# Editing a nanobody against a stress-response A/B barrel domain-containing protein

The target is a stress-response A/B barrel domain-containing protein from Geodermatophilaceae.

Target sequence: MLRHVVLFTWTEDTDPATRAATIAALRRLPEEVGGMTSFAIGPDLGLREGNAHTALVADFPDEEAYRGYATDERHLAVIAEHVTPHLAARSAVQYEVPTP

Starting nanobody, numbered sequentially rather than by an antibody scheme: QVQLQESGGGLVQAGGSLRLSCTTSGRTSSILLVSWFRQAPGEEREFVGAIFLSGGSTYYADSVKGRFTISRDNAKNTFYLQMNSLKTEDTAVYYCAALAEEGGALGPLQIYWGQGTQVTVSS

Predicted starting complex, target first:
């Protein structure tokens, strides 16, 4: 099983309503695109200064499912509309986890 | 490494039509899609629509569906926003933007912005 993790930092001028709309748009990806076995996204709790602002975790059965999601036009549309206009920084990793 | 320039903005009466152009240059082969955004004074940028370079699929914000059309002219690296049945609430600075995939497949996604062109719809 492949776990995909993304950390987002939004630009300082991105207001709270826009951040919430971006999270909501990304949260619809499982329904709109599919391919993952689990999906979670949420804002950082602010427990330490310097943290990223939002985290996304998605699990896929294999690399082929992840690649299908990564190149899907509906996913790219959400990225273009909601993510990249407001993005200050992005870090990502994909790694293997035991199948439940 | 992608440059975009909008043109074709101006003053138009409500109910009229206007066509905006977006000319792309630089590393244009890396572009996955071109989007149009607009921004009225005191507002955040609002998504208008996009066209995918592979296959030419388009999609639009609900506020402009049926009135606006995005098209492409590959020979000139030019993208168009045809705006019909214009309303006063369509008054804004219109921007084109390119979402590009740097370094080949699954490389970092980067967005590049044009400078904007003013559209004013008078009643």
């Amino acid at each position: 099983m492949l776990r995909h993790v993304v950390l987002f930092t939004w630009t300082e001028d991105t207001d709270p309503a826009t951040r919430a709309a971006t999270i909501a748009a990304l949260r619809r990806l499982p329904e709109e695109v599919g391919g993952m076995t689990s999906f979670a996204i949420g804002p950082d709790l602010g427990l330490r200064e310097g943290n990223a602002h939002t985290a996304l975790v998605a699990d896929f059965p294999d690399e082929e499912a992840y690649r299908g999601y990564a190149t899907d036009e509906r996913h790219l549309a959400v990225i273009a509309e909601h993510v990249t206009p407001h993005l200050a920084a992005r870090s990502a990793v994909q790694y293997e986890v035991p199948t439940p | 490494q992608v440059q975009l320039q909008e043109s074709g903005g101006g003053l138009v009466q409500a109910g009229g039509s206007l066509r905006l152009s977006c000319t792309t240059s630089g590393r244009t082969s890396s572009i996955l899609l071109v989007s149009w955004f607009r921004q009225a004074p005191g507002e955040e940028r609002e998504f208008v629509g996009a066209i995918f370079l592979s296959g030419g699929s388009t999609y639009y914000a609900d506020s402009v569906k049926g009135r606006f059309t995005i098209s492409r002219d590959n020979a000139k690296n030019t993208f168009y926003l045809q705006m019909n049945s214009l309303k006063t609430e369509d008054t804004a600075v219109y921007y084109c933007a390119a979402l590009a995939e740097e370094g080949g497949a699954l490389g970092p996604l980067q967005i590049y912005w044009g400078q904007g062109t003013q559209v004013t719809v008078s009643s």

Nothing here comes from an assay: every structure and every effect on binding is a model's prediction.

## 1. p.Ile111Ser

With p.Ile111Ser in the binder's CDR3, binding to the target holds steady, per the model. Serine rests against target Thr84 as isoleucine does, and binder Leu99 gains contact with target Ile79. A large hydrophobic side chain thus seems dispensable here. The edit is not kept.

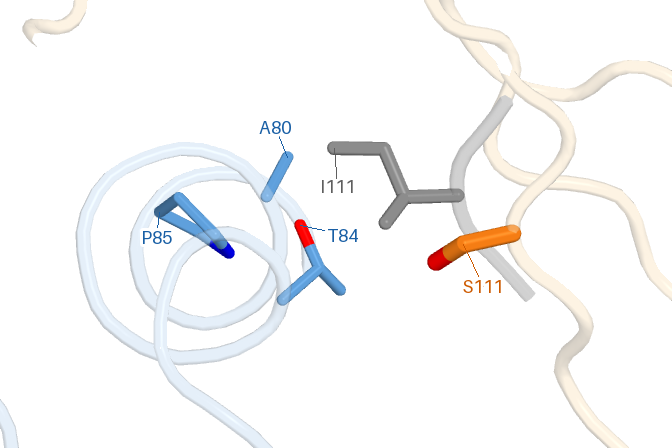
The p.Ile111Ser site with target Ala80, Thr84 and Pro85, showing the old side chain in gray, the new in orange and target residues in blue. These views use one predicted model apiece and draw its polar contacts as dashes; the text counts only contacts that most of the models share.

## 2. p.Phe52Trp

When p.Phe52Trp is introduced into the starting design, predicted binding declines sharply. Binder Phe52, in CDR2, lies against the helical target residues Glu73, Leu76 and Ala77. With tryptophan, the model cannot place the binder reliably, perhaps because the larger ring does not fit this surface. Phenylalanine stays.

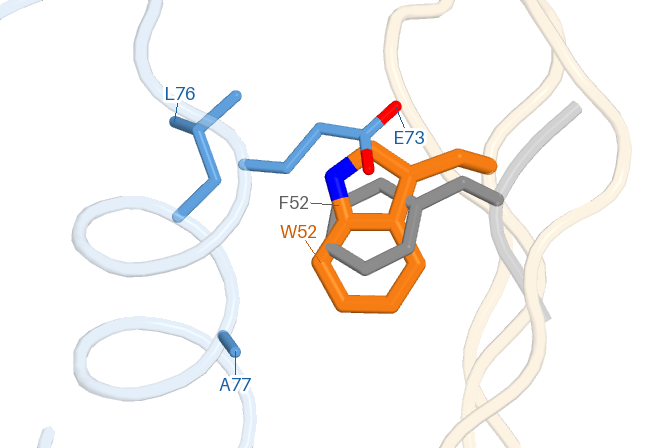
The p.Phe52Trp site with target Glu73, Leu76 and Ala77.

## 3. p.Phe52Lys and p.Leu109Asp

Consider p.Phe52Lys with p.Leu109Asp. Relative to the best design so far, predicted affinity is greatly lowered. Both edits put charge near target Leu76, which binder Phe52 presses against and CDR3 Leu109 grazes. Burying charge is costly, but no dependable binding arrangement emerges, and the effects cannot be separated here. Both edits are dropped.

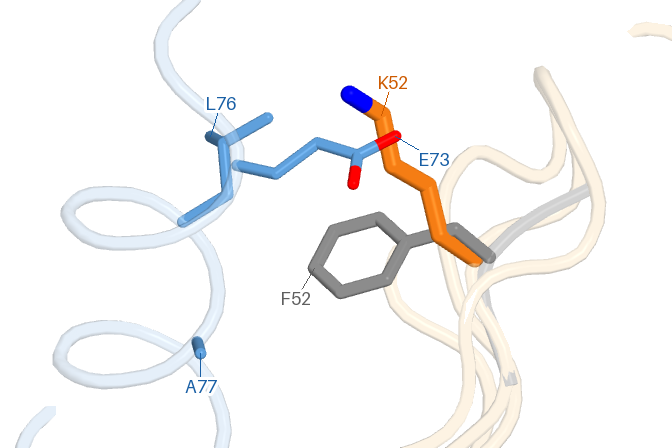
The p.Phe52Lys site, laid onto the earlier design's pose, with target Glu73, Leu76 and Ala77.

## 4. p.Phe52His

There is reason to expect that p.Phe52His makes binding weaker. Histidine preserves contact with target Glu73 and Ala77 but loses Leu76. Its smaller, more polar ring is probably a poorer partner for that leucine, and the edit is discarded.

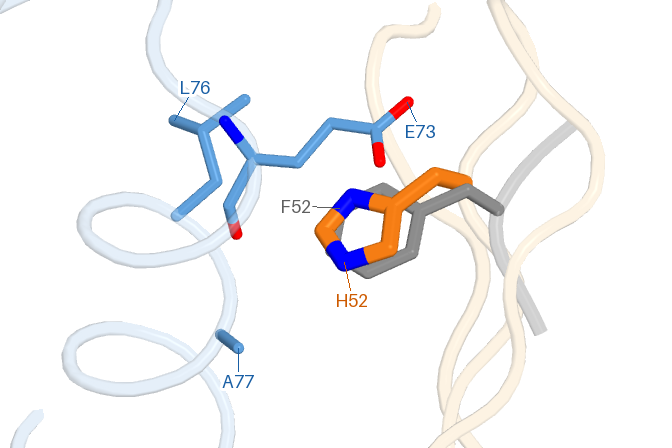
The p.Phe52His site with target Glu73, Leu76 and Ala77.

## 5. p.Leu99Ile and p.Gln110Phe

Against the target, p.Leu99Ile with p.Gln110Phe makes for an essentially unchanged binder in the model. In CDR3, position 99 trades faint contact with target Leu76 and Ile79 for faint contact with Thr84, while position 110 finds no consistent partner before or after. Binder Leu33 also loosens from target Leu76. Neither edit is retained.

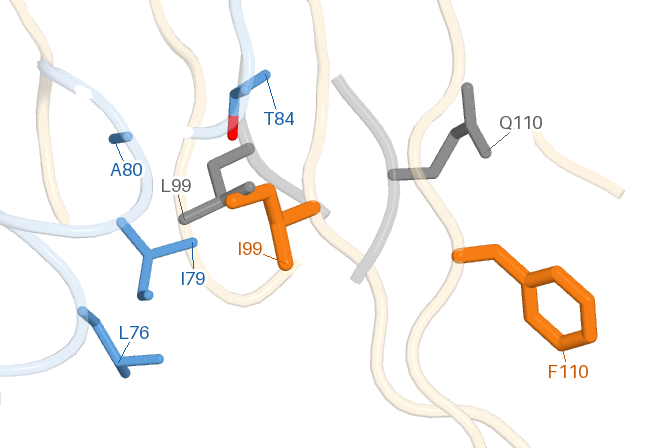
The p.Leu99Ile and p.Gln110Phe sites with target Leu76, Ile79, Ala80 and Thr84.

## 6. p.Ser57Tyr

Assessed with p.Ser57Tyr, the binder is predicted to underperform the best design so far by a wide margin. Binder Ser57, in CDR2, hydrogen-bonds to target Glu73, whereas tyrosine only brushes it. The longer side chain presumably carries its hydroxyl out of position for the carboxylate. Serine stays.

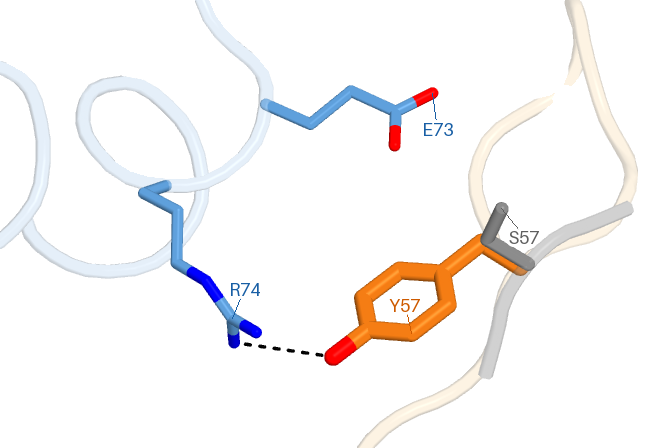
The p.Ser57Tyr site with target Glu73 and Arg74.

## 7. p.Leu109His

With p.Leu109His, binding to the target rises, per the model. Leucine grazes target Leu76, and histidine grazes both Leu76 and Ala70. Elsewhere, binder framework residue Glu44 gains packing against target Thr14, while binder Leu33 eases away from target Leu76. These small shifts do not clearly explain the gain. The variant becomes the best design so far.

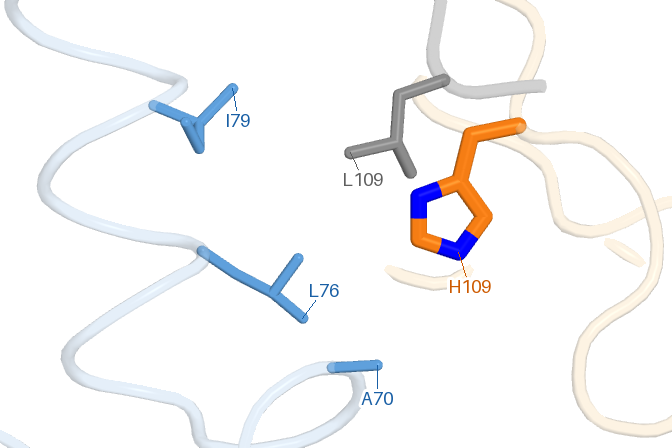
The p.Leu109His site with target Ala70, Leu76 and Ile79.

## 8. p.Leu33Ile

When p.Leu33Ile is introduced into the best design so far, predicted binding declines. This CDR1 leucine lightly touches target Leu76 and Ala80, while isoleucine settles against Leu76 alone. Binder Tyr59 adds packing and a hydrogen bond to target Glu81. The contacts offer no clear reason for the decline, and the edit is dropped.

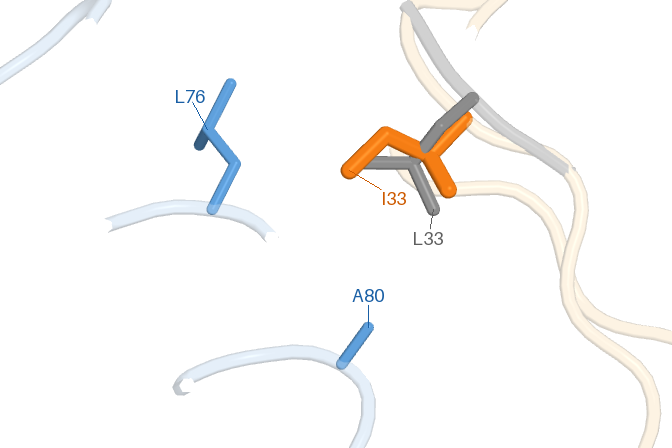
The p.Leu33Ile site with target Leu76 and Ala80.

## 9. p.Gly103Ala

Consider p.Gly103Ala. Relative to the best design so far, modelled affinity is neither raised nor lowered. Neither residue at this CDR3 position engages the target consistently. Binder Leu33 gains packing with target Leu76, and binder Tyr59 packs against and hydrogen-bonds to target Glu81, while binder Glu44 loses target Thr14. Glycine stays.

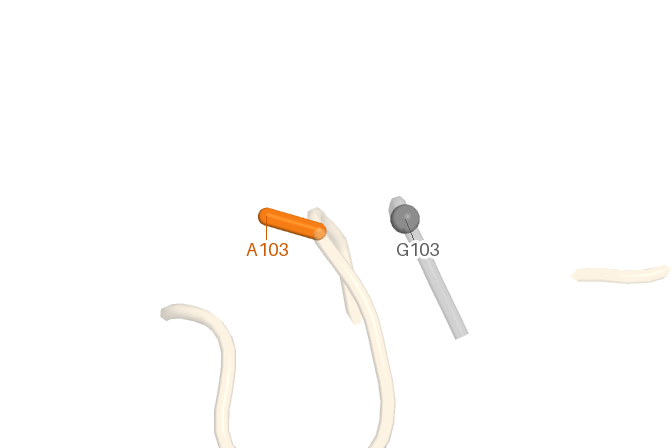
The p.Gly103Ala site, with no target residue near enough to draw.

## 10. p.Leu106Asp

There is reason to expect that p.Leu106Asp makes binding neither stronger nor weaker. The CDR3 leucine lies against target Tyr66 and Arg67, and aspartate instead forms a salt bridge with Arg67. The charge pair may only repay the lost packing and the cost of shedding water. Binder Leu33 again gains target Leu76 as binder Glu44 loses target Thr14. The edit is not kept.

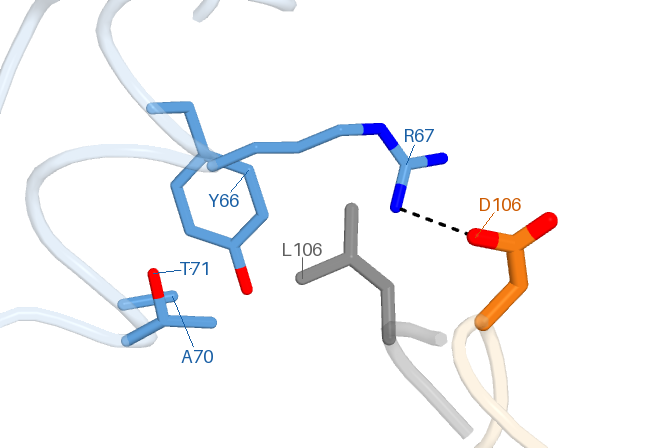
The p.Leu106Asp site with target Tyr66, Arg67, Ala70 and Thr71.

## 11. p.Ser35Tyr and p.Phe52Asn

Against the target, p.Ser35Tyr with p.Phe52Asn makes for a far worse binder in the model. Beforehand, binder Ser35 skims target Ala80, and binder Phe52 covers target Glu73 and Leu76. Afterwards, the complex is too uncertain to read. Crowding by tyrosine, loss of the nonpolar ring, or both could be responsible. Both edits are discarded.

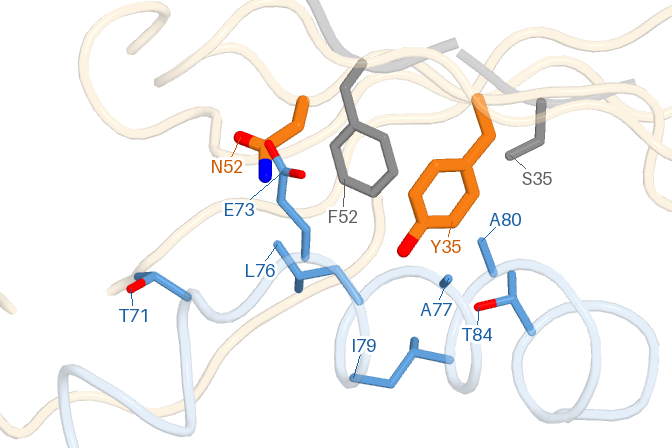
The p.Phe52Asn and p.Ser35Tyr sites with target residues including Glu73, Leu76, Ala77 and Ala80.

## 12. p.Ser57Tyr and p.Leu106Asp

Assessed with p.Ser57Tyr and p.Leu106Asp, the binder is predicted to fall far short of the best design so far. Position 57 loses its hydrogen bond to target Glu73, and position 106 goes from packing against target Tyr66 and Arg67 to a glancing contact with Arg67. Binder Tyr59 gains target Glu81, while binder Glu44 loses target Thr14. Variants 6 and 10 point to p.Ser57Tyr as the likelier cause. Neither edit is retained.

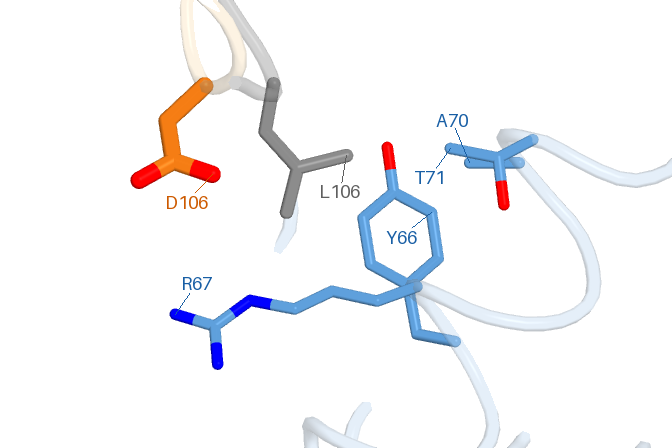
The p.Leu106Asp site with target Tyr66, Arg67, Ala70 and Thr71.

## 13. p.His109Trp

With p.His109Trp, binding to the target drops, per the model. Where histidine grazes target Ala70 and Leu76, tryptophan spreads across His75, Leu76, Ile79 and Arg90. Binder Leu33 gains target Ala80, binder Trp113 replaces binder Arg45 against target Pro85, and binder Glu44 loses target Thr14. The bulky ring may shift the whole binder unfavorably despite its broader local contact. Histidine stays.

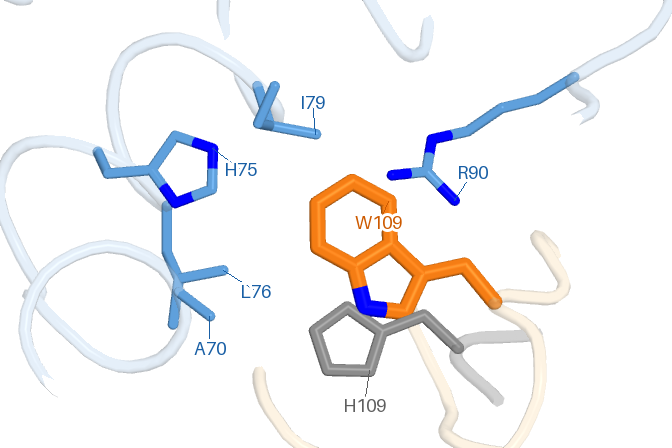
The p.His109Trp site with target Ala70, His75, Leu76, Ile79 and Arg90.

## 14. p.Leu33Val and p.Leu53Trp

When p.Leu33Val and p.Leu53Trp are introduced into the best design so far, predicted binding declines. Position 33 exchanges light contact with target Leu76 and Ala80 for firmer contact with Leu76, while position 53 has no lasting target partner either way. The echo of variant 8 suggests that beta-branching suits position 33 poorly, though the tryptophan may also contribute. Both edits are dropped.

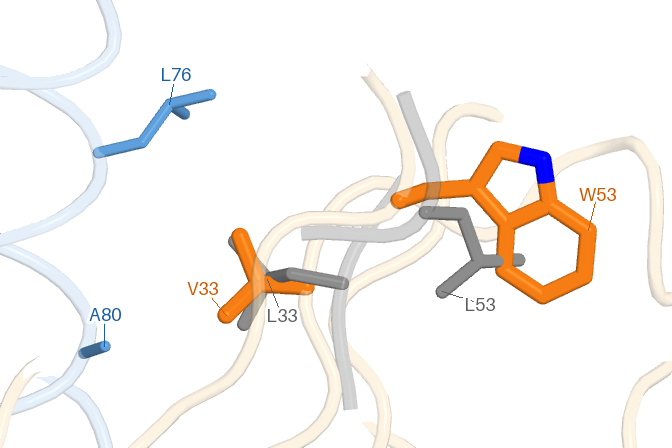
The p.Leu33Val and p.Leu53Trp sites with target Leu76 and Ala80.

## 15. p.Gly55Arg and p.Tyr59Phe

Consider p.Gly55Arg with p.Tyr59Phe, both in CDR2. Relative to the best design so far, predicted affinity is raised. Arginine, like glycine, makes no persistent target contact, and phenylalanine sits against target Ala77 as tyrosine does. The hydrogen bond to target Glu73 passes from binder Ser57 to Ser54. Positive charge may complement this acidic helix, or a ring without its hydroxyl may suit the alanine better, but neither edit is tested alone. Both are carried forward, alongside p.Leu109His.

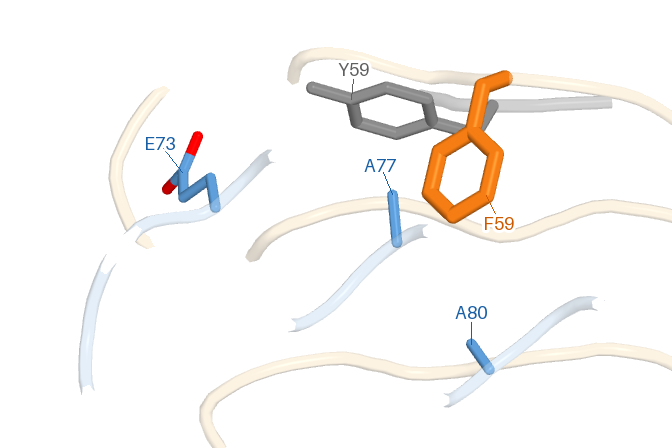
The p.Tyr59Phe site with target Glu73, Ala77 and Ala80.

## 16. p.Phe52Lys

There is reason to expect that p.Phe52Lys makes binding much weaker. Lysine keeps contact with target Glu73, without forming a salt bridge, and gives up Leu76 and Ala77. A nearby opposite charge appears to be no substitute for nonpolar packing. The edit is discarded.

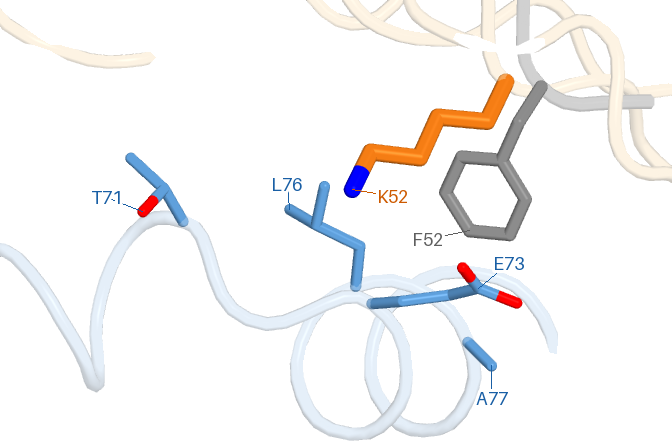
The p.Phe52Lys site with target Thr71, Glu73, Leu76 and Ala77.

## 17. p.Phe52His

Against the target, p.Phe52His now makes for a far worse binder in the model. Phenylalanine's seat on target Glu73, Leu76 and Ala77 gives way to a complex with no trustworthy placement. The loss is larger than in variant 4, suggesting that an edit's cost depends on the surrounding sequence. Phenylalanine stays.

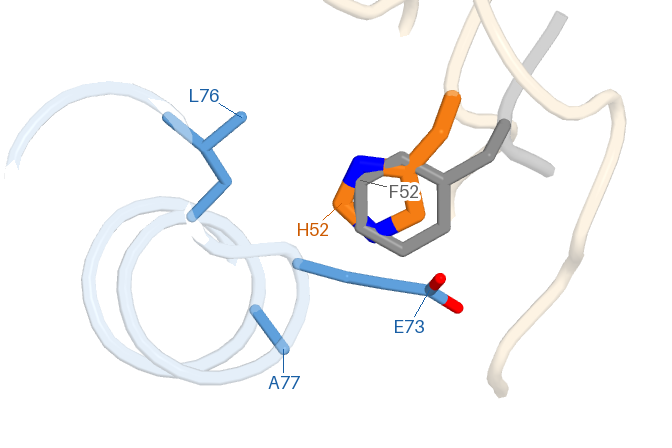
The p.Phe52His site with target Glu73, Leu76 and Ala77.

## 18. p.Leu99Arg and p.Ile111Thr

Assessed with p.Leu99Arg and p.Ile111Thr, the binder is predicted to perform like the best design so far. Arginine lies against target Leu76, which leucine only brushes, while threonine loosens isoleucine's contact with target Thr84. The changes may cancel, or each may matter little. Neither is kept.

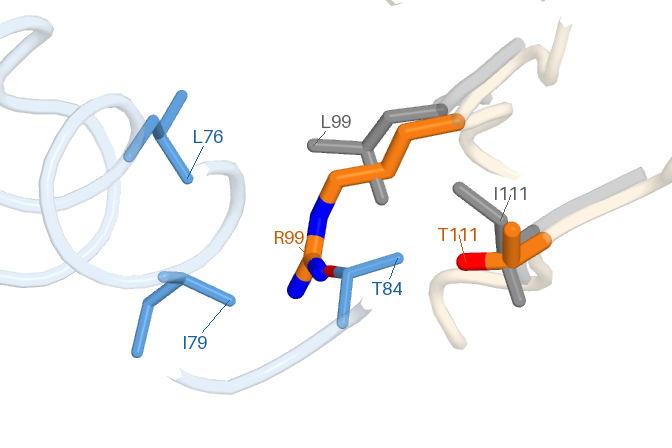
The p.Leu99Arg and p.Ile111Thr sites with target Leu76, Ile79 and Thr84.

## 19. p.Phe52Met and p.Ser54Arg

With p.Phe52Met and p.Ser54Arg, binding to the target drops, per the model. Methionine preserves contact with target Glu73, Leu76 and Ala77. At position 54, the hydrogen bond to target Glu73 fades to a light touch, although binder Arg55 now leans on that glutamate. Losing the rigid ring, the hydrogen bond or both could account for the drop. Neither edit is retained.

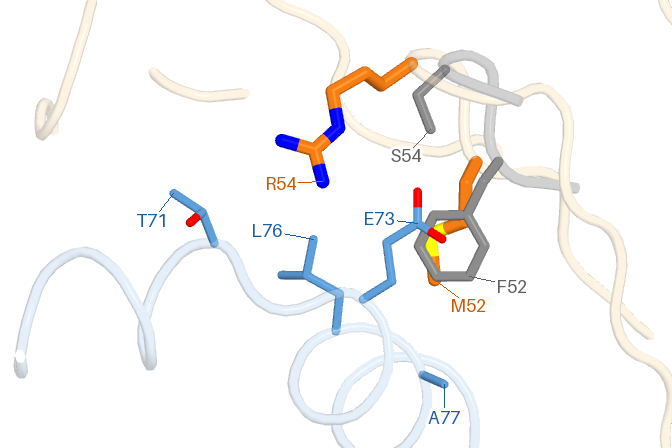
The p.Phe52Met and p.Ser54Arg sites with target Thr71, Glu73, Leu76 and Ala77.

## What the target wants from a binder

The best design overall carries p.Gly55Arg, p.Tyr59Phe and p.Leu109His. It is predicted to bind far better than the starting nanobody, and its complex is modelled with confidence.

Final sequence: QVQLQESGGGLVQAGGSLRLSCTTSGRTSSILLVSWFRQAPGEEREFVGAIFLSRGSTFYADSVKGRFTISRDNAKNTFYLQMNSLKTEDTAVYYCAALAEEGGALGPHQIYWGQGTQVTVSS

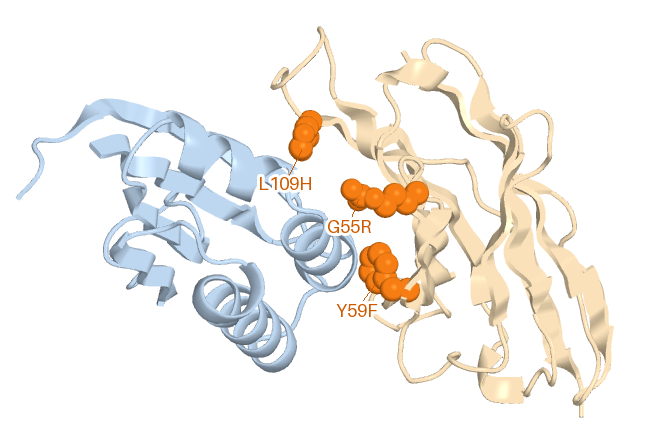
The whole final complex, with the target in pale blue, the binder in pale orange and side chains that differ from the start as orange spheres.

Above all, the predictions favor phenylalanine at binder position 52, against target Glu73, Leu76 and Ala77. Every variant replacing it fares worse, which suggests a need for a nonpolar ring of this size. They also favor a small hydrogen-bond donor for target Glu73, supplied by binder Ser57 or Ser54. Binder Arg55 and Phe59 are favored as a pair, and histidine at 109 is preferred to leucine or tryptophan.

The binder's framework carries much of the remaining modelled interface. Its Phe37, Arg45 and Trp113 cover the target's Thr84 and Pro85 patch, and its Phe47 meets target Ala80 and Glu81. Binder Gln39 hydrogen-bonds to target Asp13, and binder Glu44 to target Thr18 and the Asp15 backbone, despite that aspartate's like charge. These positions are never edited, so their preferences are unknown. CDR3 is tolerant in places: leucine or aspartate serves at 106 against target Arg67, and isoleucine or serine at 111 against target Thr84.

The predictions disfavor larger, polar or charged residues at binder position 52, tyrosine at 57, tryptophan at 109 and probably beta-branched residues at 33. At positions 33 and 109, closer packing comes with weaker predicted binding, so added contact alone is a poor reason to keep an edit.